# Side-chain substitutions in a minibinder against S-adenosylmethionine decarboxylase

An exposed β-sheet poses a mixed chemical problem: a binder must cover its nonpolar side chains while accommodating the polar groups between them. On bacterial S-adenosylmethionine decarboxylase proenzyme, the site set valine, isoleucine and phenylalanine among histidine, serine and glutamine. A 63-residue minibinder met it with helices 1 and 3.

Target sequence: MKVLGRHVLTEFYDCNNTVLDSVHQIQEYMEQAARAGGATIIQSVFHTSRPHGVSGVVVIAESHLAIHTWPAYGYAAIDLFTGGEGVDPWRVYAYLKDKLGAGQVSTMEMKRGQLDMPDGEITNKPSGH

Starting binder sequence: GDDDYLSEEELIELVKELLQMIQDGADKDEIEKKFDYLFRKTPKNNFLFAALKETYKIFFPPQ

Predicted structure:
Amino acid sequence: MKVLGRHVLTEFYDCNNTVLDSVHQIQEYMEQAARAGGATIIQSVFHTSRPHGVSGVVVIAESHLAIHTWPAYGYAAIDLFTGGEGVDPWRVYAYLKDKLGAGQVSTMEMKRGQLDMPDGEITNKPSGH
Amino acid sequence: GDDDYLSEEELIELVKELLQMIQDGADKDEIEKKFDYLFRKTPKNNFLFAALKETYKIFFPPQ
């Protein structure tokens, strides 16, 4: 079965509340996590969100990372959407687990564009009509 | 179309400018005009379109 994109959702529990409430630390850690995963960043942007925490996005040519934090609960949700092999999600999450101080991490992957050709390949380029 | 979509290189440069404008606290009307332009000039199946949508939701949430 071939897939065209991957959507990896990761929840970080029991994180350092001070880190989760720091827009500058979250931006630095998210950018470094992307680099640890092998990505070259196009640009990122982060801000303090209401009612709590930090929200932001790291943009990569064929993917992006998004984060939302809830400092009062020690919780962060991170979303990686990628269509390529240029980002290793496990390296991203290992870096973030360490820097956020997470006690538990839960990951779910949803594959997008699953095609009924298990051993063949589809070579339909997005721009190649 | 002679001006239907921007090239990948052009899209990347404009996305960088847009996110920098947001980071710098630029005027919201100017930021929204740049979003509108990029939404029109980025193919919907391009991963940059998905990144633009996520960024827009974060910085212009519905009230």
């Amino acid at each position: 079965m071939k897939v065209l994109g991957r959507h990896v959702l990761t929840e970080f529990y029991d994180c350092n509340n001070t880190v989760l409430d720091s827009v500058h630390q979250i931006q630095e850690y998210m950018e470094q996590a992307a680099r640890a995963g092998g990505a070259t960043i196009i640009q990122s942007v982060f801000h303090t969100s209401r009612p709590h925490g930090v929200s932001g996005v790291v943009v990569i040519a064929e993917s992006h990372l998004a984060i939302h934090t809830w400092p009062a609960y020690g919780y962060a949700a991170i979303d990686l959407f990628t269509g390529g092999e240029g980002v290793d999600p496990w390296r991203v999450y290992a870096y973030l687990k360490d820097k956020l101080g997470a006690g538990q991490v839960s990951t779910m992957e949803m594959k997008r564009g699953q095609l009924d050709m298990p051993d063949g390949e589809i070579t339909n380029k997005p721009s190649g009509h | 179309g002679d001006d239907d979509y921007l090239s990948e290189e052009e899209l990347i440069e404009l996305v960088k400018e847009l996110l920098q404008m947001i980071q710098d606290g630029a005027d919201k009307d100017e930021i929204e005009k740049k979003f509108d332009y990029l939404f029109r000039k980025t193919p919907k199946n391009n991963f940059l379109f998905a990144a633009l949508k996520e960024t827009y939701k974060i910085f212009f949430p519905p009230q």

All structures were modelled, so every effect on binding is a prediction rather than a measurement.

## 1. A51G

Predicted affinity fell sharply with A51G. Binder Ala51, in helix 3, had rested against target Val59 and His64, and the variant could not be placed reliably. Glycine probably cost both a well-fitted methyl group and some helix stability.

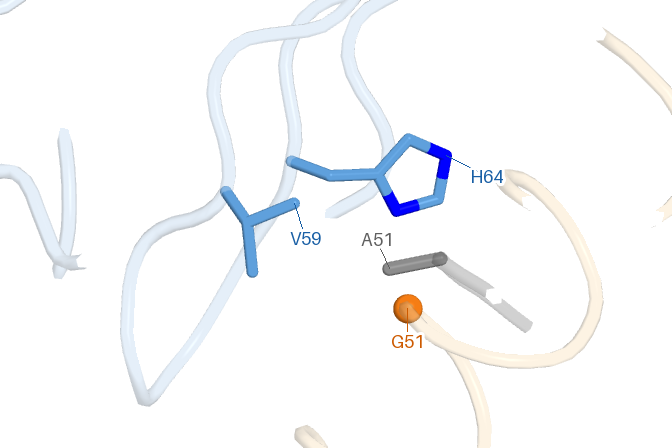
A51G beside target Val59 and His64, with the old side chain gray, the new one orange and target residues blue. The close-ups each come from a single predicted structure, whose polar contacts are dashed; some don't hold up in repeat predictions, and the text doesn't count them.

## 2. Q23L, A51N

Together, Q23L and A51N came out far behind in the prediction. Binder Gln23 had only grazed target Gln27, Ser44 and Val45, and the variant had no dependable binding mode. Asparagine may have been too large and polar for the space at binder Ala51, although the two effects were not separated.

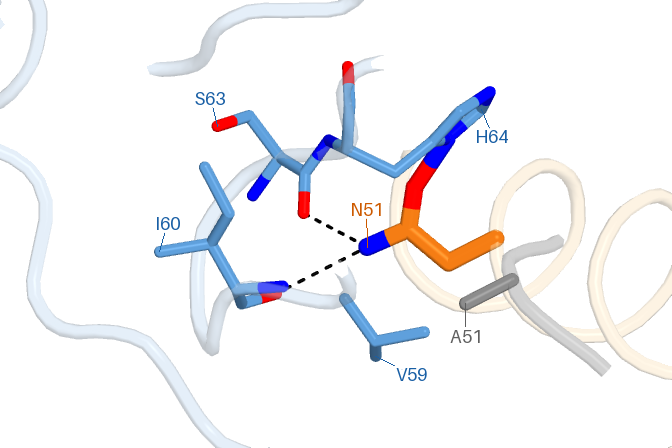
A51N with target Val59, Ile60, Ser63 and His64.

## 3. V15I, K28R, E54K, F60M

The variant carrying V15I, K28R, E54K and F60M was a much poorer predicted binder. Of these binder positions, only Glu54 had made firm contact, with target His64 and Ala66, while Val15 had skimmed target Val59. Lysine may have fitted poorly there, but the uncertain complex left the cause open.

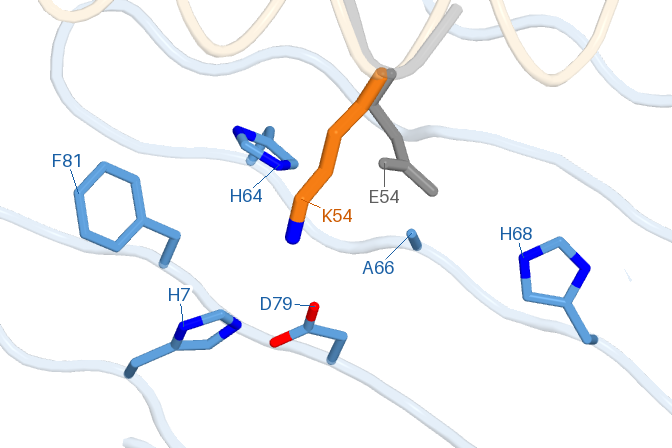
E54K, overlaid on the parent pose, near target His64, Ala66 and Asp79.

## 4. F39Y

F39Y outperformed the starting design in silico and entered the parent sequence. Neither aromatic residue, in binder helix 2, touched the target steadily, and binder Ile58 lost its packing against target His68. The contacts did not explain the gain.

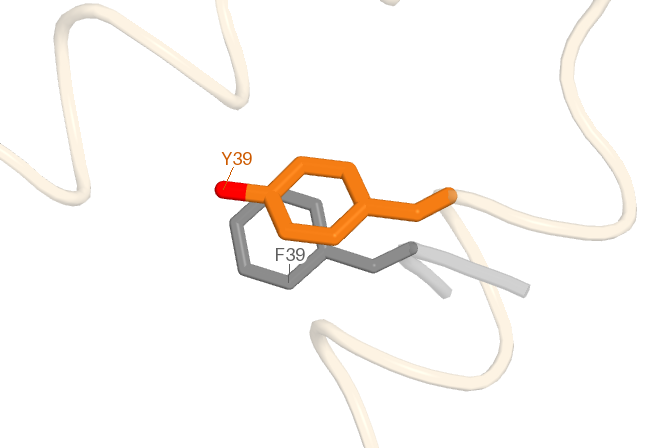
F39Y, with no target residue close enough to draw.

## 5. A50V

The modelled interface deteriorated badly with A50V. Binder Ala50 had touched target Phe81, and valine reached target His64 as well. Despite that added contact, the branched side chain may have crowded helix 3 against the sheet.

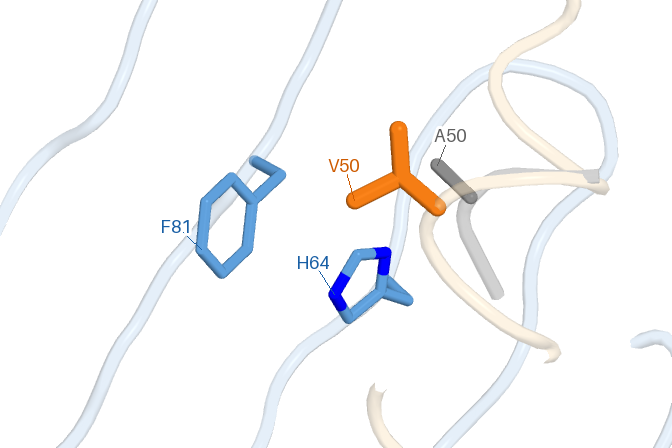
A50V beside target His64 and Phe81.

## 6. E8M, L19S

With E8M and L19S, predicted affinity fell steeply. In helix 1, binder Leu19 had covered target Gln43, Ser44, Val45 and Val59, whereas Glu8 had hardly reached target Ala61. No convincing complex emerged. Exchanging leucine for small, polar serine was the likelier cause, though it was not tested alone.

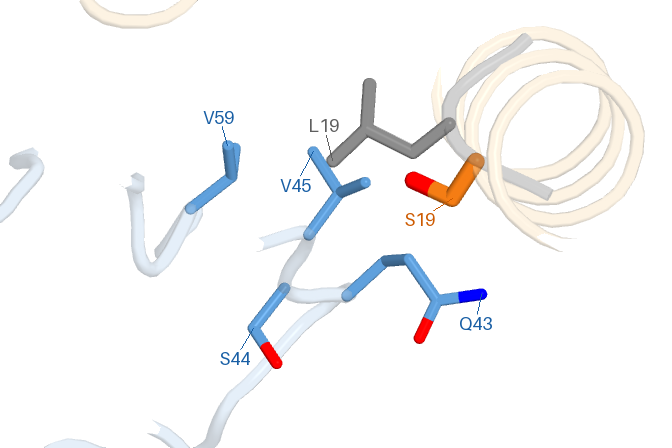
L19S, overlaid on the parent pose, with target Gln43, Ser44, Val45 and Val59.

## 7. E54T

Predicted affinity rose with E54T, which was carried forward. Binder Glu54 had lain against target His64 and Ala66, close to the like charge of target Asp79. Threonine kept the His64 packing and hydrogen-bonded to it, while binder Phe47 gained contact with target Gly5. Relief of repulsion plausibly helped, but the Lys54 variant had also removed that acid, so a short, hydrogen-bonding side chain may have mattered too.

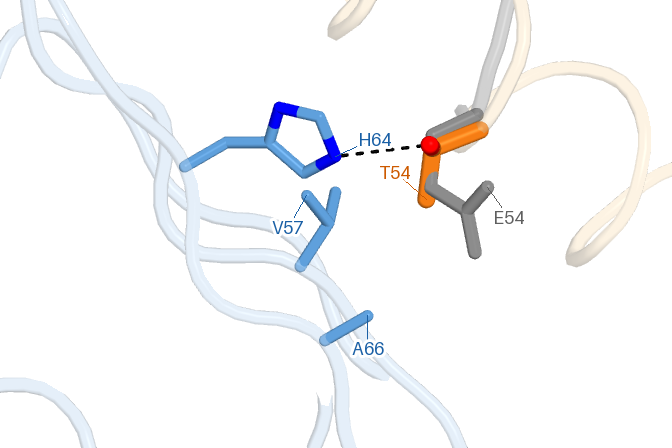
E54T with target Val57, His64 and Ala66.

## 8. K53T, T54L, I58K, F59S

Combining K53T, T54L, I58K and F59S gave a far poorer predicted binder, with no settled placement. Binder Lys53 had made no steady contact, but Thr54 had bonded to target His64, Ile58 had covered target Ser55 and Gly56, and Phe59 had lain across target Val45, Phe46 and His47. Losing a hydroxyl and two hydrophobic side chains together probably undermined helix 3's hold.

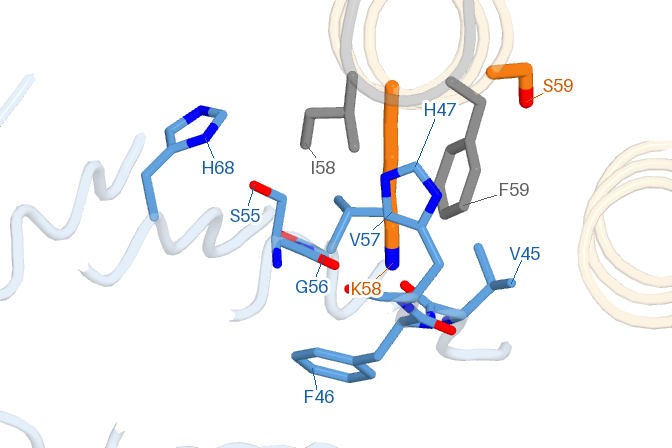
I58K and F59S, overlaid on the parent pose, near target Val45, Phe46, His47, Ser55 and Gly56.

## 9. Q23Y

Q23Y severely underperformed in silico. Binder Gln23 had merely brushed target Val45, yet tyrosine left the binding mode unresolved. A bulky, rigid ring may not have fitted this edge of the interface.

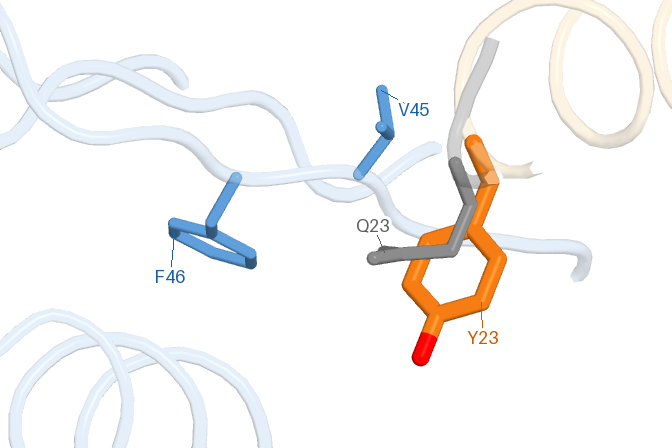
Q23Y beside target Val45 and Phe46.

## 10. G1S, E8Q, L14K, F47P

The set G1S, E8Q, L14K and F47P came out ahead in the prediction, and all four joined the parent sequence. Binder Phe47 had contacted target Gly5, Glu62, Phe81, Thr82 and Gly83. Proline retained only Glu62, and binder Ala50 lost target Phe81. Binder positions 1 and 14 still lacked steady contacts, and position 8 still grazed target Ala61. Proline may have suited the beginning of helix 3, but the reduced contacts did not account for the gain, and no single substitution could be credited.

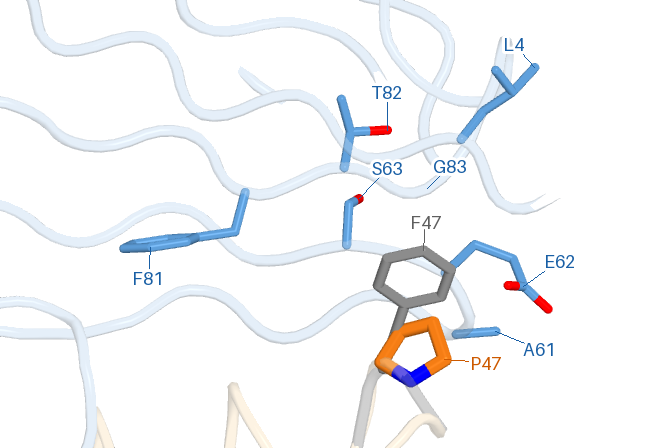
F47P near target Glu62, Phe81, Thr82 and Gly83.

## 11. K16Q, L48S

After K16Q and L48S, the modelled interface deteriorated greatly, and the binder's position became uncertain. Binder Lys16 had leaned on target Ile42, while Leu48 had lightly touched target Ile42, Val59, Ile60 and Ala61. Either substitution could have thinned the nonpolar cover around Ile42.

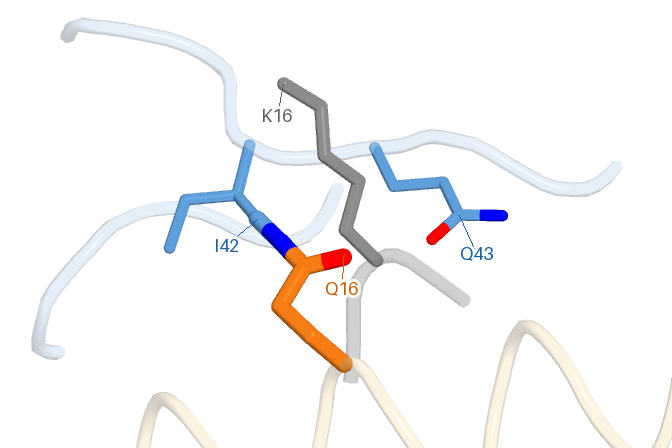
K16Q beside target Ile42 and Gln43.

## 12. N45E

N45E left predicted affinity essentially unchanged and was not retained. This binder loop position made no lasting target contact as either amide or acid, consistent with the neutral result.

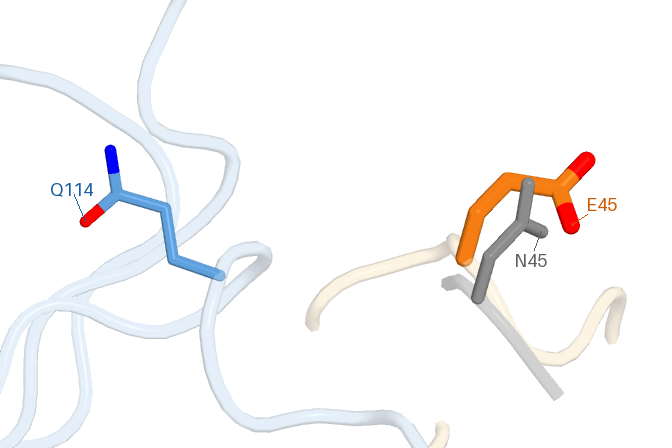
N45E with target Gln114.

## 13. K16R, P47A, L48M, I58M

The variant with K16R, P47A, L48M and I58M came out behind in the prediction. Binder Arg16 added a hydrogen bond to the target Ile42 backbone and packing against Gln43, while binder Ala47 kept target Glu62. Binder Met48 settled against target Ile42, Val59 and Ala61. Binder Met58 reached target His68 but lacked Ile58's backbone hydrogen bond to target His47, and binder Phe59 lost target Phe46. Those losses, or the cost of ordering flexible side chains, may have outweighed the additions.

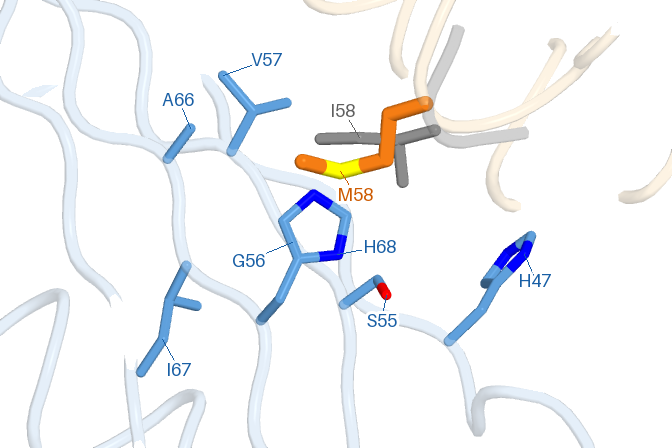
I58M with target His47, Ser55, Gly56 and His68.

## 14. Q23K, T55V

Q23K with T55V finished about level in silico, so the parent sequence stood. Binder Lys23 hydrogen-bonded to target Gln43 and pressed against Val45, where glutamine had made only glancing contact. Binder Val55 met target Val57, as the similarly shaped threonine had. Binder Leu19 lost target Ser44, and binder Ile58 traded target Gly56 for His68, so gains and losses may have cancelled.

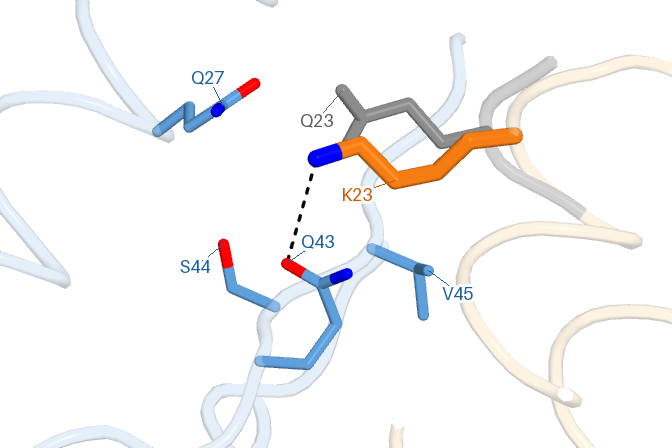
Q23K near target Gln27, Gln43, Ser44 and Val45.

## 15. A50S, I58S

Predicted affinity fell heavily with A50S and I58S, and no reliable complex was found. Binder Ala50 had scarcely touched target His64, whereas Ile58 had covered target Ser55 and Gly56 and formed a backbone hydrogen bond to His47. The missing isoleucine bulk seemed the more likely cause, though both serines could have weakened helix 3.

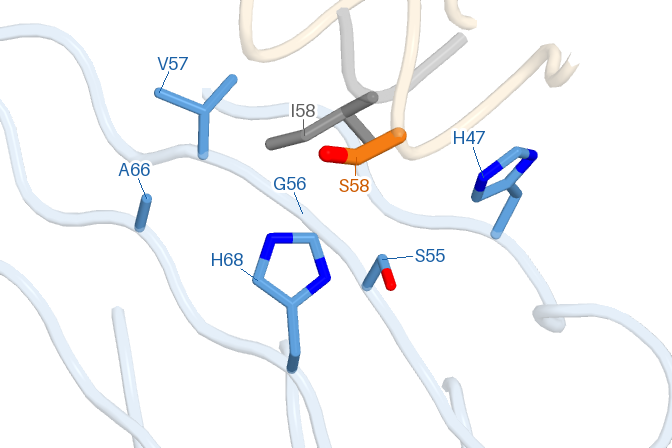
I58S, overlaid on the parent pose, with target His47, Ser55 and Gly56.

## 16. Q23K, R40E

The modelled interface improved with Q23K and R40E, and both were kept. Binder Lys23 again replaced glutamine's light contacts with a hydrogen bond to target Gln43 and packing against Val45. Binder Ile58 gained target His68, this time without the losses of variant 14. Binder position 40, in helix 2, had no steady target contact before or after. Lys23 offered the visible explanation, but neither substitution was tested alone.

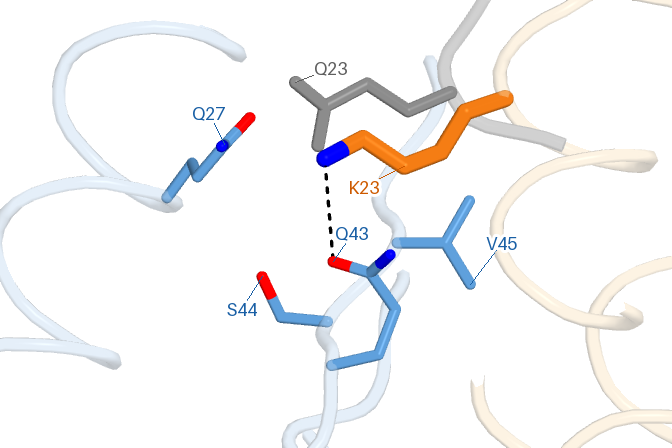
Q23K with target Gln27, Gln43, Ser44 and Val45.

## The resulting design

Variant 16 was the best overall, a far better predicted binder than the start, with a confidently modelled interface. It carried G1S, E8Q, L14K, Q23K, F39Y, R40E, F47P and E54T.

Final binder sequence: SDDDYLSQEELIEKVKELLQMIKDGADKDEIEKKFDYLYEKTPKNNPLFAALKTTYKIFFPPQ

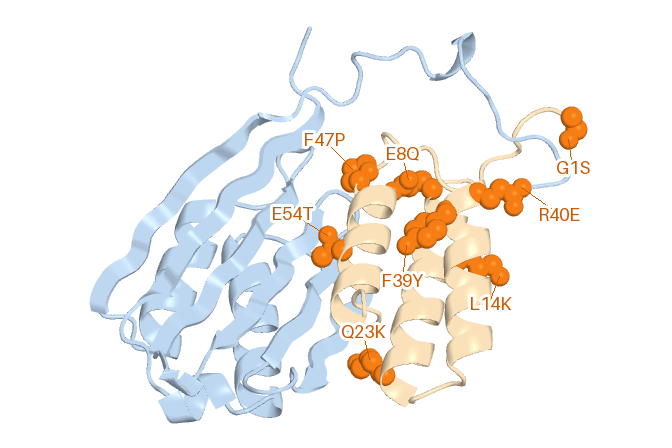
The whole final complex, with the target pale blue, the binder pale orange and side chains that differ from the start as orange spheres.

## What this target wants from a binder

On helix 1, the predictions favored aliphatic cover: binder Ile12 and the Lys16 chain on target Ile42, Leu19 across target Gln43 to Val45 and Val59, and Ile22 on target Val45. Beside these, the flexible polar side chains of binder Gln20 and Lys23 hydrogen-bonded to target Gln43.

On helix 3, they favored compact residues followed by larger hydrophobic ones. Binder Pro47 met target Glu62, Ala51 fitted against target Val59 and His64, Thr54 bonded to target His64, and Thr55 met target Val57. Binder Ile58 covered target Ser55, Gly56 and His68, and Phe59 covered target Val45 to His47.

The clearest things to avoid in the binder, judged from single substitutions, were glycine at 51, valine at 50, tyrosine at 23 and glutamate at 54, near target Asp79. Combined substitutions also argued, less conclusively, against polar replacements at binder positions 19, 48, 51, 58 and 59. Additional contacts alone did not ensure higher predicted affinity.